# Fitting a helical minibinder to a Bacillaceae monooxygenase

The chemical problem at this site was to cover exposed hydrophobic side chains while accommodating the charged groups, mostly glutamates, scattered among them. The surface spanned helices, strands and loops of an antibiotic biosynthesis monooxygenase family protein from Bacillaceae.

Target sequence: MVTEQATLIIKQDLVSEFVVAIGEAFPLLINNAGYLSHQLMQSIEFPNHFLLIVQWATLEDHVNGFIGSSQFSKWEQRIKHFFSEEPTVLHYYMIQ

Starting binder, 81 residues: MRSYEDILSEARRALQDLYRQVKRNHPDSPAVERAAVEMYRFWRRFRWRFGEAKSLEDARRILDEALREVEREFRRRGLLQ

In silico complex, binder last:
Amino acid sequence: MVTEQATLIIKQDLVSEFVVAIGEAFPLLINNAGYLSHQLMQSIEFPNHFLLIVQWATLEDHVNGFIGSSQFSKWEQRIKHFFSEEPTVLHYYMIQ
Amino acid sequence: MRSYEDILSEARRALQDLYRQVKRNHPDSPAVERAAVEMYRFWRRFRWRFGEAKSLEDARRILDEALREVEREFRRRGLLQ
């Protein structure tokens, strides 16, 4: 199991619209091979900063799905314009 | 290259070929996981910049730069010779 952590920095005037739009876009994320679960969290200190945490069965499923999937392409098309900068994405193993 | 989709298909194939090369050369190594992570990071960066391309010529340049970057990074990490 691999955890994907995406840091999303949202344009200040579009935060409310982003929350609605990404909520409507989640089926595009969920319908990928190897998807297990996700959480979307908002920063207290910076309300336009979000963490999207996704659990994947394997790193390869996530990588292959992301590169080859029309679902990921549609996901990006739905939410990319909200970002004020390129998202930072890191991957983690669960240790405990 | 006749379209943006042709450029995207080329990028996908090139990255998958690099990944398969790493798997062949390092079959039971943590290097395969690092290659997967690097391929994902380069694909995301490429897609971001590609979405801002102003012409097919610009998109081709972005692809060529991205492929050079991933190959250099794979060599730096010992994933390619």

All structures and binding outcomes here were computed, not measured. Each mutant was made from and compared with the baseline, meaning the best design up to that point.

## The hydrophobic face of helix 2

The first mutant combined R12F in binder helix 1 with A36L, V37A and R44L in helix 2. R12 had hydrogen-bonded to the backbone of target I67, A36 and V37 had touched target L59, and R44 had lain against target F66 and V89. The set was predicted to be helpful and became the baseline. F12 now met target I67 and G68, L36 reached target L59, E60 and V63, and L44 sat against target F72 and V89, while A37 made little contact. Binder R41 also gained a hydrogen bond to the backbone of target V89. Better hydrophobic matching probably contributed, though no single mutation could be credited.

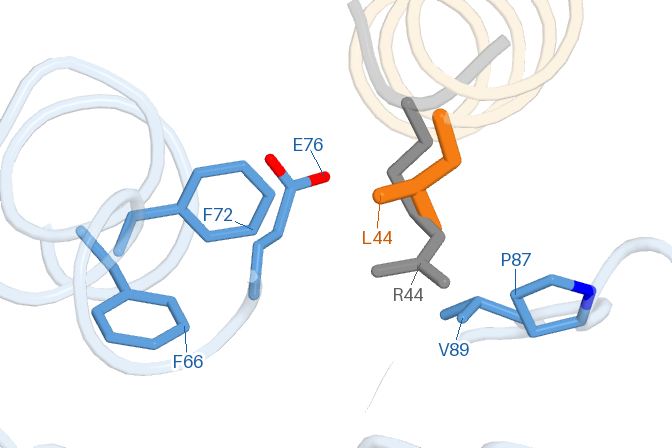
R44L is shown with the old side chain in gray, the new one in orange, and target residues including F66, F72 and V89 in blue. Throughout, dashed lines are the polar contacts of just the one model drawn; the text follows the consensus of the predictions, so the two can differ.

W43Y and L44F changed neighbors that had touched target I67 and F72, and target F72 and V89, respectively. This mutant underperformed in silico. Both positions kept their partners, and F44 added target P87, so lost contacts were not the explanation. The phenyl ring may have fitted less comfortably than leucine.

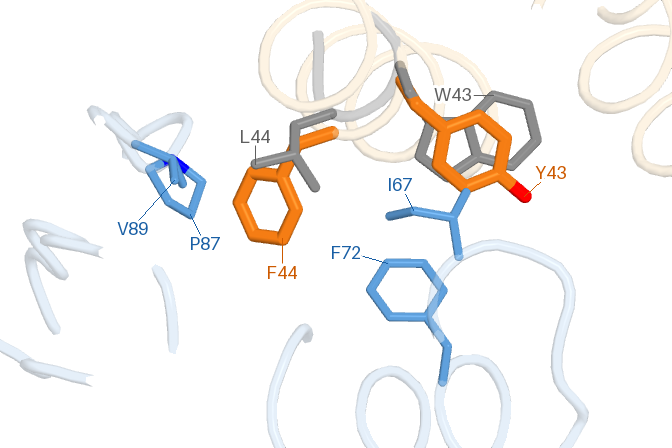
L44F and W43Y are shown with target I67, F72, P87 and V89.

E33H replaced a glutamate that touched target L59 and hydrogen-bonded to target Y93, while L44K replaced the leucine beside target F72 and V89. The pair was computed to be unfavorable. H33 preserved the glutamate's contacts, but K44 traded the leucine's partners for target F66. A charge in this nonpolar patch was the likelier problem.

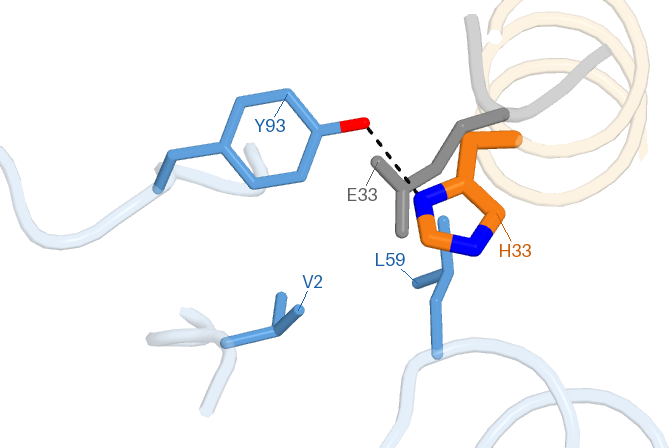
E33H appears beside target V2, L59 and Y93.

L36F alone enlarged the side chain resting on target L59, E60 and V63. The mutant was predicted to bind more weakly. Phenylalanine reached the same residues, suggesting that leucine's smaller, branched shape suited the spot better.

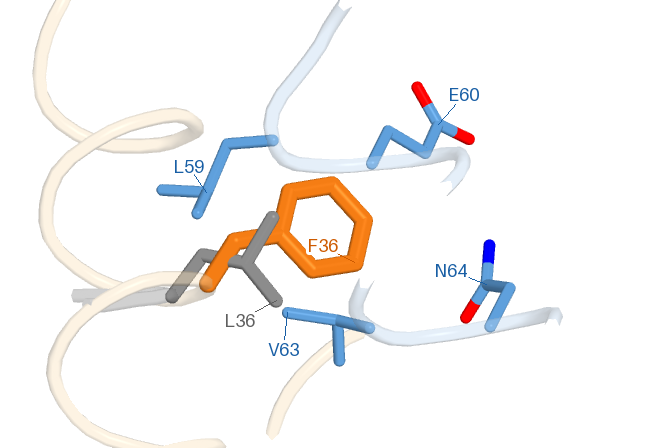
L36F is drawn with target L59, E60, V63 and N64.

L36F then returned with F12L, R41M and L44M. In the baseline, F12 covered target I67 and G68, R41 touched target V89 and L90, and the leucines held the patches around target L59 and F72. The combination was predicted to be harmful. L12 and M41 only grazed the target, and the hydrogen bond to the target V89 backbone disappeared. F36 swapped target E60 for H62, while M44 kept the leucine's partners. Several of these changes could have shared the blame.

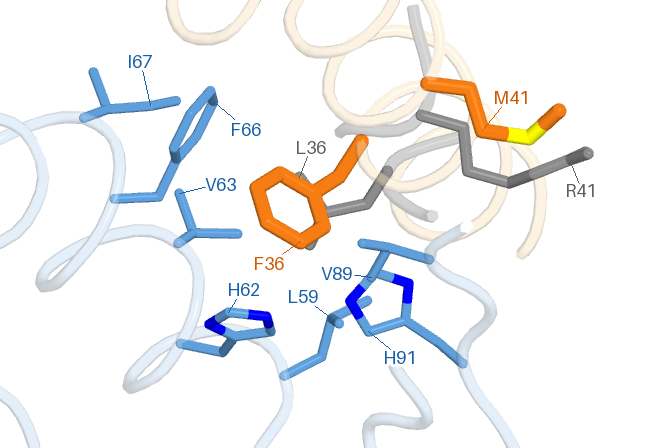
L36F and R41M are shown with target residues including L59, H62, V63 and V89.

## Polar contacts along helices 1 and 2

A37N, R45H, R47K and G51W were made together in helix 2. R45 and R47 had formed salt bridges with target E86 and E76, respectively, while A37 and G51 had scarcely reached the target. The result was computed to be unfavorable. K47 kept its salt bridge but lost a backbone hydrogen bond to target K80, and H45 replaced its salt bridge with a hydrogen bond. N37 remained marginal. W51 gained target E76 and K80, apparently too little to offset the losses.

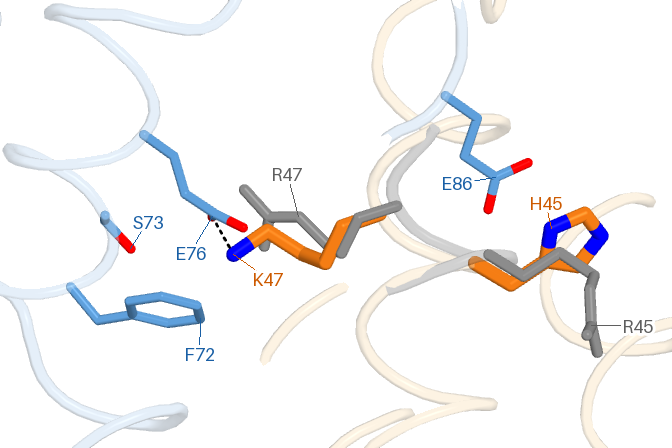
R47K and R45H appear with target F72, S73, E76 and E86.

Y40R was paired with R47S. Y40, midway along helix 2, had hydrogen-bonded to target E4 and nestled among target H62, V63, I67, V89 and H91, while R47 had paired with target E76. This mutant was predicted to bind far more weakly. It could not be placed reliably on the target, so its contacts were unknown. Putting a charge in a largely nonpolar pocket while removing a salt bridge was a plausible cause.

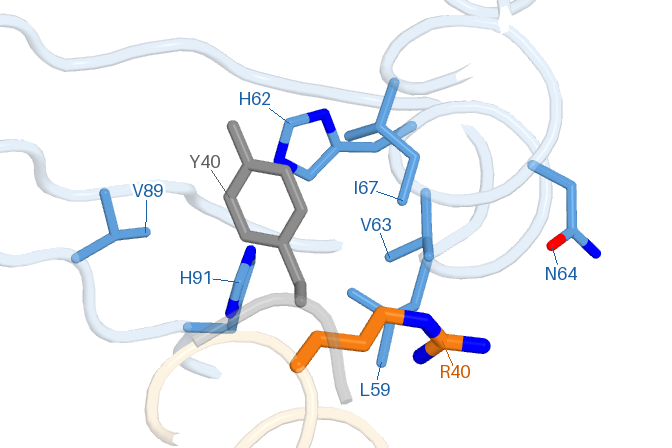
Y40R is overlaid on the baseline's pose, near target H62, V63, I67, V89 and H91.

Y19H altered a helix 1 tyrosine that skimmed target E60 and N64, and L36Y altered the leucine against target L59, E60 and V63. In silico, the mutant underperformed. H19 had no lasting contact, and Y36 gained no new partners. As with phenylalanine, a ring at position 36 seemed a poorer fit.

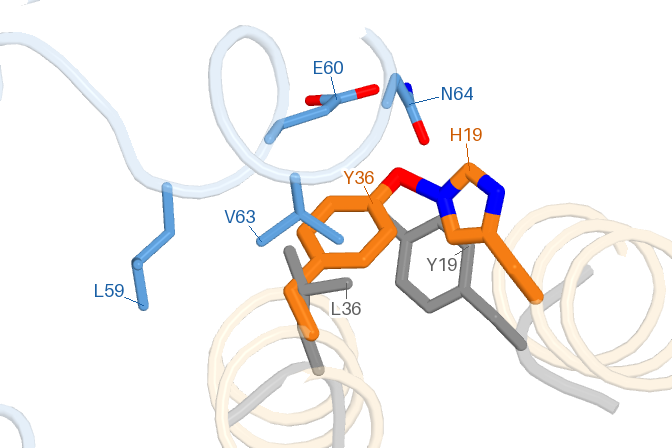
L36Y and Y19H are drawn with target L59, E60, V63 and N64.

P30R and E33D lay near the start of helix 2, where P30 had no stable target contact and E33 met target L59 and Y93. The pair was computed to be favorable and was carried forward. R30 now leaned on target Y93, while D33 retained the glutamate's contacts, including the hydrogen bond. Arginine often lies well against aromatic rings, which may explain the gain, although the mutations were not separated.

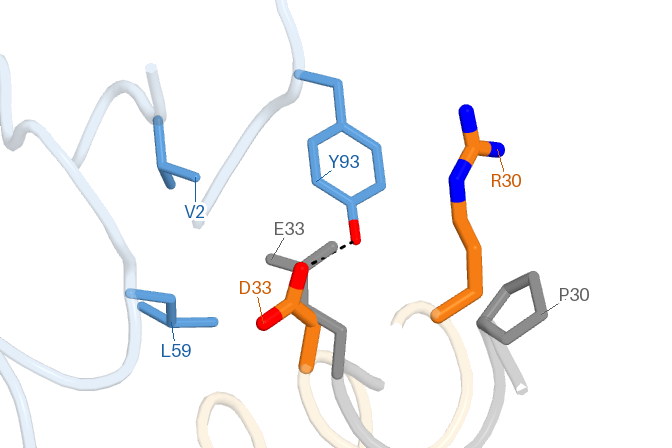
E33D and P30R are shown beside target V2, L59 and Y93.

## The central aromatics and the outer surface

W43I replaced the helix 2 tryptophan spanning target I67 and F72. It was predicted to be harmful. Isoleucine reached only target I67. Its β-branched shape, which is less suited to helices and lacks a broad flat face, may have been the drawback.

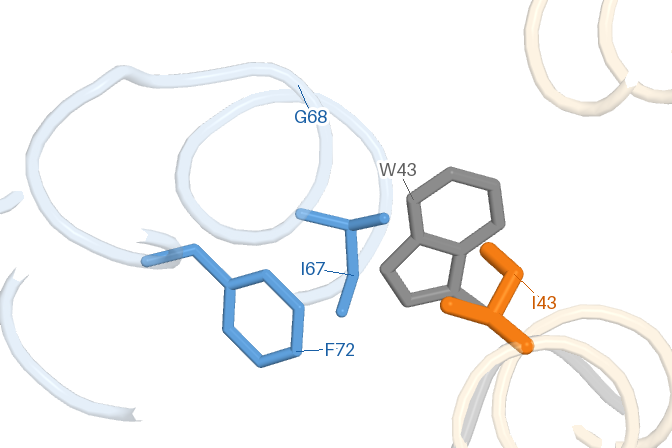
W43I appears with target I67, G68 and F72.

Y19F, Y40F, R41L and R45Q removed hydroxyls and charges. In this baseline, Y19 hydrogen-bonded to target E60, Y40 occupied the pocket around target V63, R41 bonded to the target V89 backbone, and R45 touched target E86. Weaker binding was predicted. F40 kept most of the tyrosine's partners and Q45 still met target E86, but the hydrogen bonds from positions 19 and 41 vanished. Binder W43, L44 and R47 also lost target F72. Either loss could have mattered.

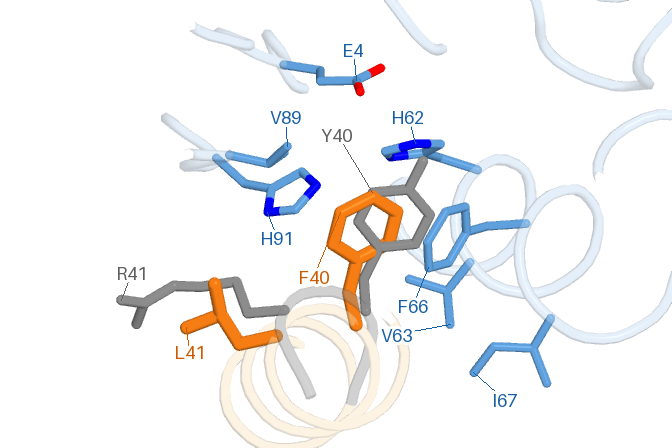
Y40F and R41L are shown with target residues including H62, V63, F66, V89 and H91.

N25Q in binder helix 1 and D64R in binder helix 3 changed residues with no persistent target contact. They were predicted to be harmless but brought no clear gain, so the baseline stayed. Neither new side chain engaged the target, which probably explained the indifference.

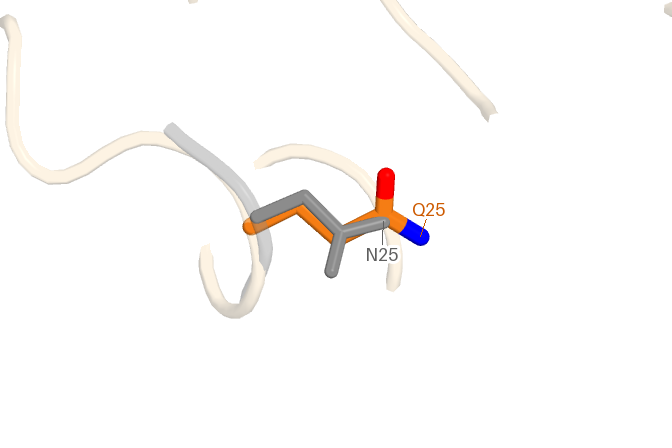
N25Q is shown with no target residue near enough to draw.

Another mutant combined D33E, A37V, Y40K and R41N. D33 had touched target L59 and Y93, A37 had met target H91, Y40 had filled the central pocket, and R41 had held target V89 and L90. It underperformed in silico. E33 kept only target Y93, V37 brushed target L59, and N41 disengaged. K40 hydrogen-bonded to the target V89 backbone but lost target H62 and F66. A partly buried charge and the missing arginine were both plausible costs.

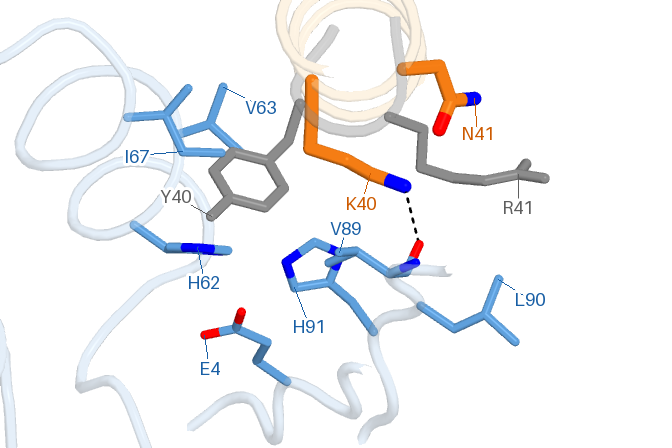
Y40K and R41N are drawn with target residues including V63, I67, V89, L90 and H91.

Y40A and W43Y shrank the tyrosine touching target H62, V63, F66, I67, V89 and H91 and the tryptophan touching target I67 and F72. This mutant was predicted to bind more tightly and became the baseline. A40 retained only target V63, and Y43 only target I67. Elsewhere, binder Q16 and R47 gained hydrogen bonds to target N64 and S73, respectively, and binder L44 reached target I67. Less bulk may have let the helices settle differently. W43Y had also appeared in an underperforming pair, so its own contribution remained uncertain.

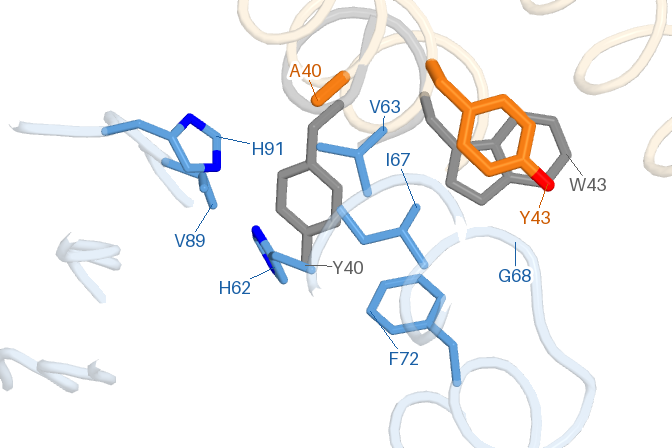
Y40A and W43Y appear with target residues including V63, I67, F72 and V89.

## The interface rim and the supporting helices

Q16T and K23R in helix 1 were combined with L44F and W48Y in helix 2. Q16 had bonded to target N64, K23 had formed a salt bridge with target E60, and L44 had touched target I67, F72 and V89. W48 had rested against target K80 and the loop residues F83, E85, E86 and P87. The set was computed to be strongly unfavorable. Both helix 1 interactions disappeared, Y48 lost target K80, and binder R47 lost its hydrogen bonds to target S73 and K80. F44 added target H62 and Y48 bonded to the target S84 backbone, but the widespread polar losses probably outweighed these gains.

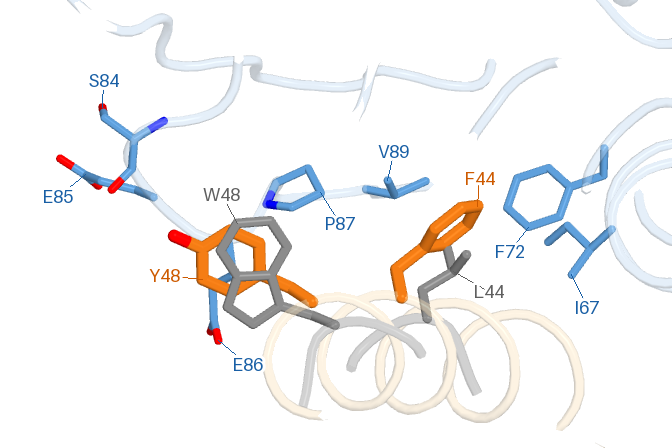
W48Y and L44F are shown with target residues including F72, S84, E85, E86 and P87.

D17S changed a helix 1 aspartate that made no sustained contact with the target. It was predicted to be harmless, leaving performance about level, and was not kept. Serine likewise found no partner, consistent with a position outside the interface.

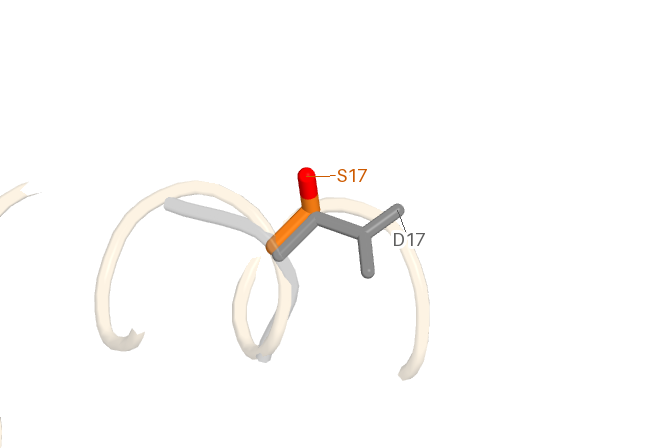
D17S is shown without target residues, as none lay close enough.

V70A trimmed a helix 3 valine that had no regular contact with the target. The mutant outperformed the baseline in silico and was kept. A70 also stayed out of the interface, although binder M39 gained contact with target V63. A small adjustment of the helical bundle was possible, but the contacts did not establish a cause.

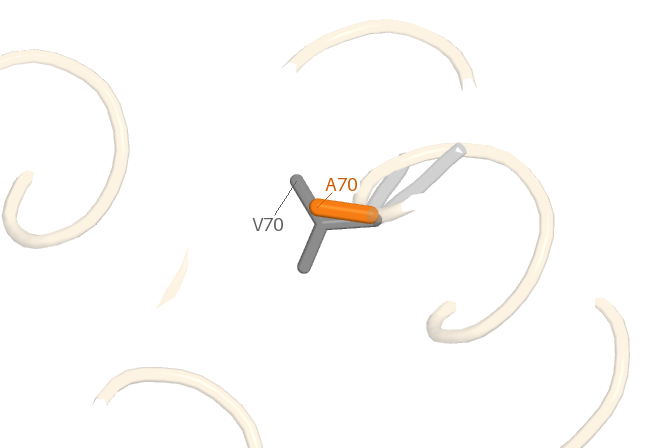
V70A is shown with no target residue within drawing range.

## The whole interface

The V70A mutant was the best design overall and was predicted to bind far more tightly than the start, with a confidently modelled interface. It carried R12F, P30R, E33D, A36L, V37A, Y40A, W43Y, R44L and V70A.

Final binder: MRSYEDILSEAFRALQDLYRQVKRNHPDSRAVDRALAEMARFYLRFRWRFGEAKSLEDARRILDEALREAEREFRRRGLLQ

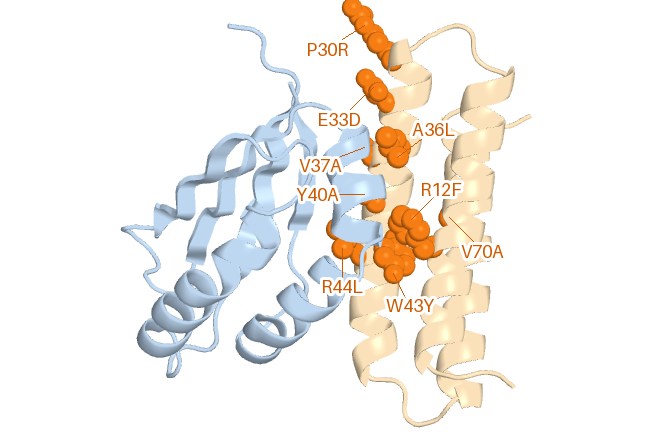
The final complex is shown with the target in pale blue, the binder in pale orange, and side chains that differ from the start as orange spheres.

The predictions favored a helix 2 face with moderately sized hydrophobic side chains: leucine at 36 against target L59 and V63, and leucine at 44 against target I67, F72 and V89. Alanine at 40 with tyrosine at 43 was preferred to the bulkier original pair. Binder aromatics flanked this center, with F12 on target G68 and W48 against the target loop from F83 to P87.

The favored design also kept a polar rim, pairing binder Q16 with target N64, Y19 with target E60, D33 with target Y93, and R47 with target S73 and E76. The clearest things to avoid were phenylalanine at 36 and isoleucine at 43, each tested alone. Combined mutants also argued against positive charge at 40 or 44, phenylalanine at 44, and replacing R41 or R47. Across the series, the predictions seemed to reward fit and intact polar pairings more than added bulk.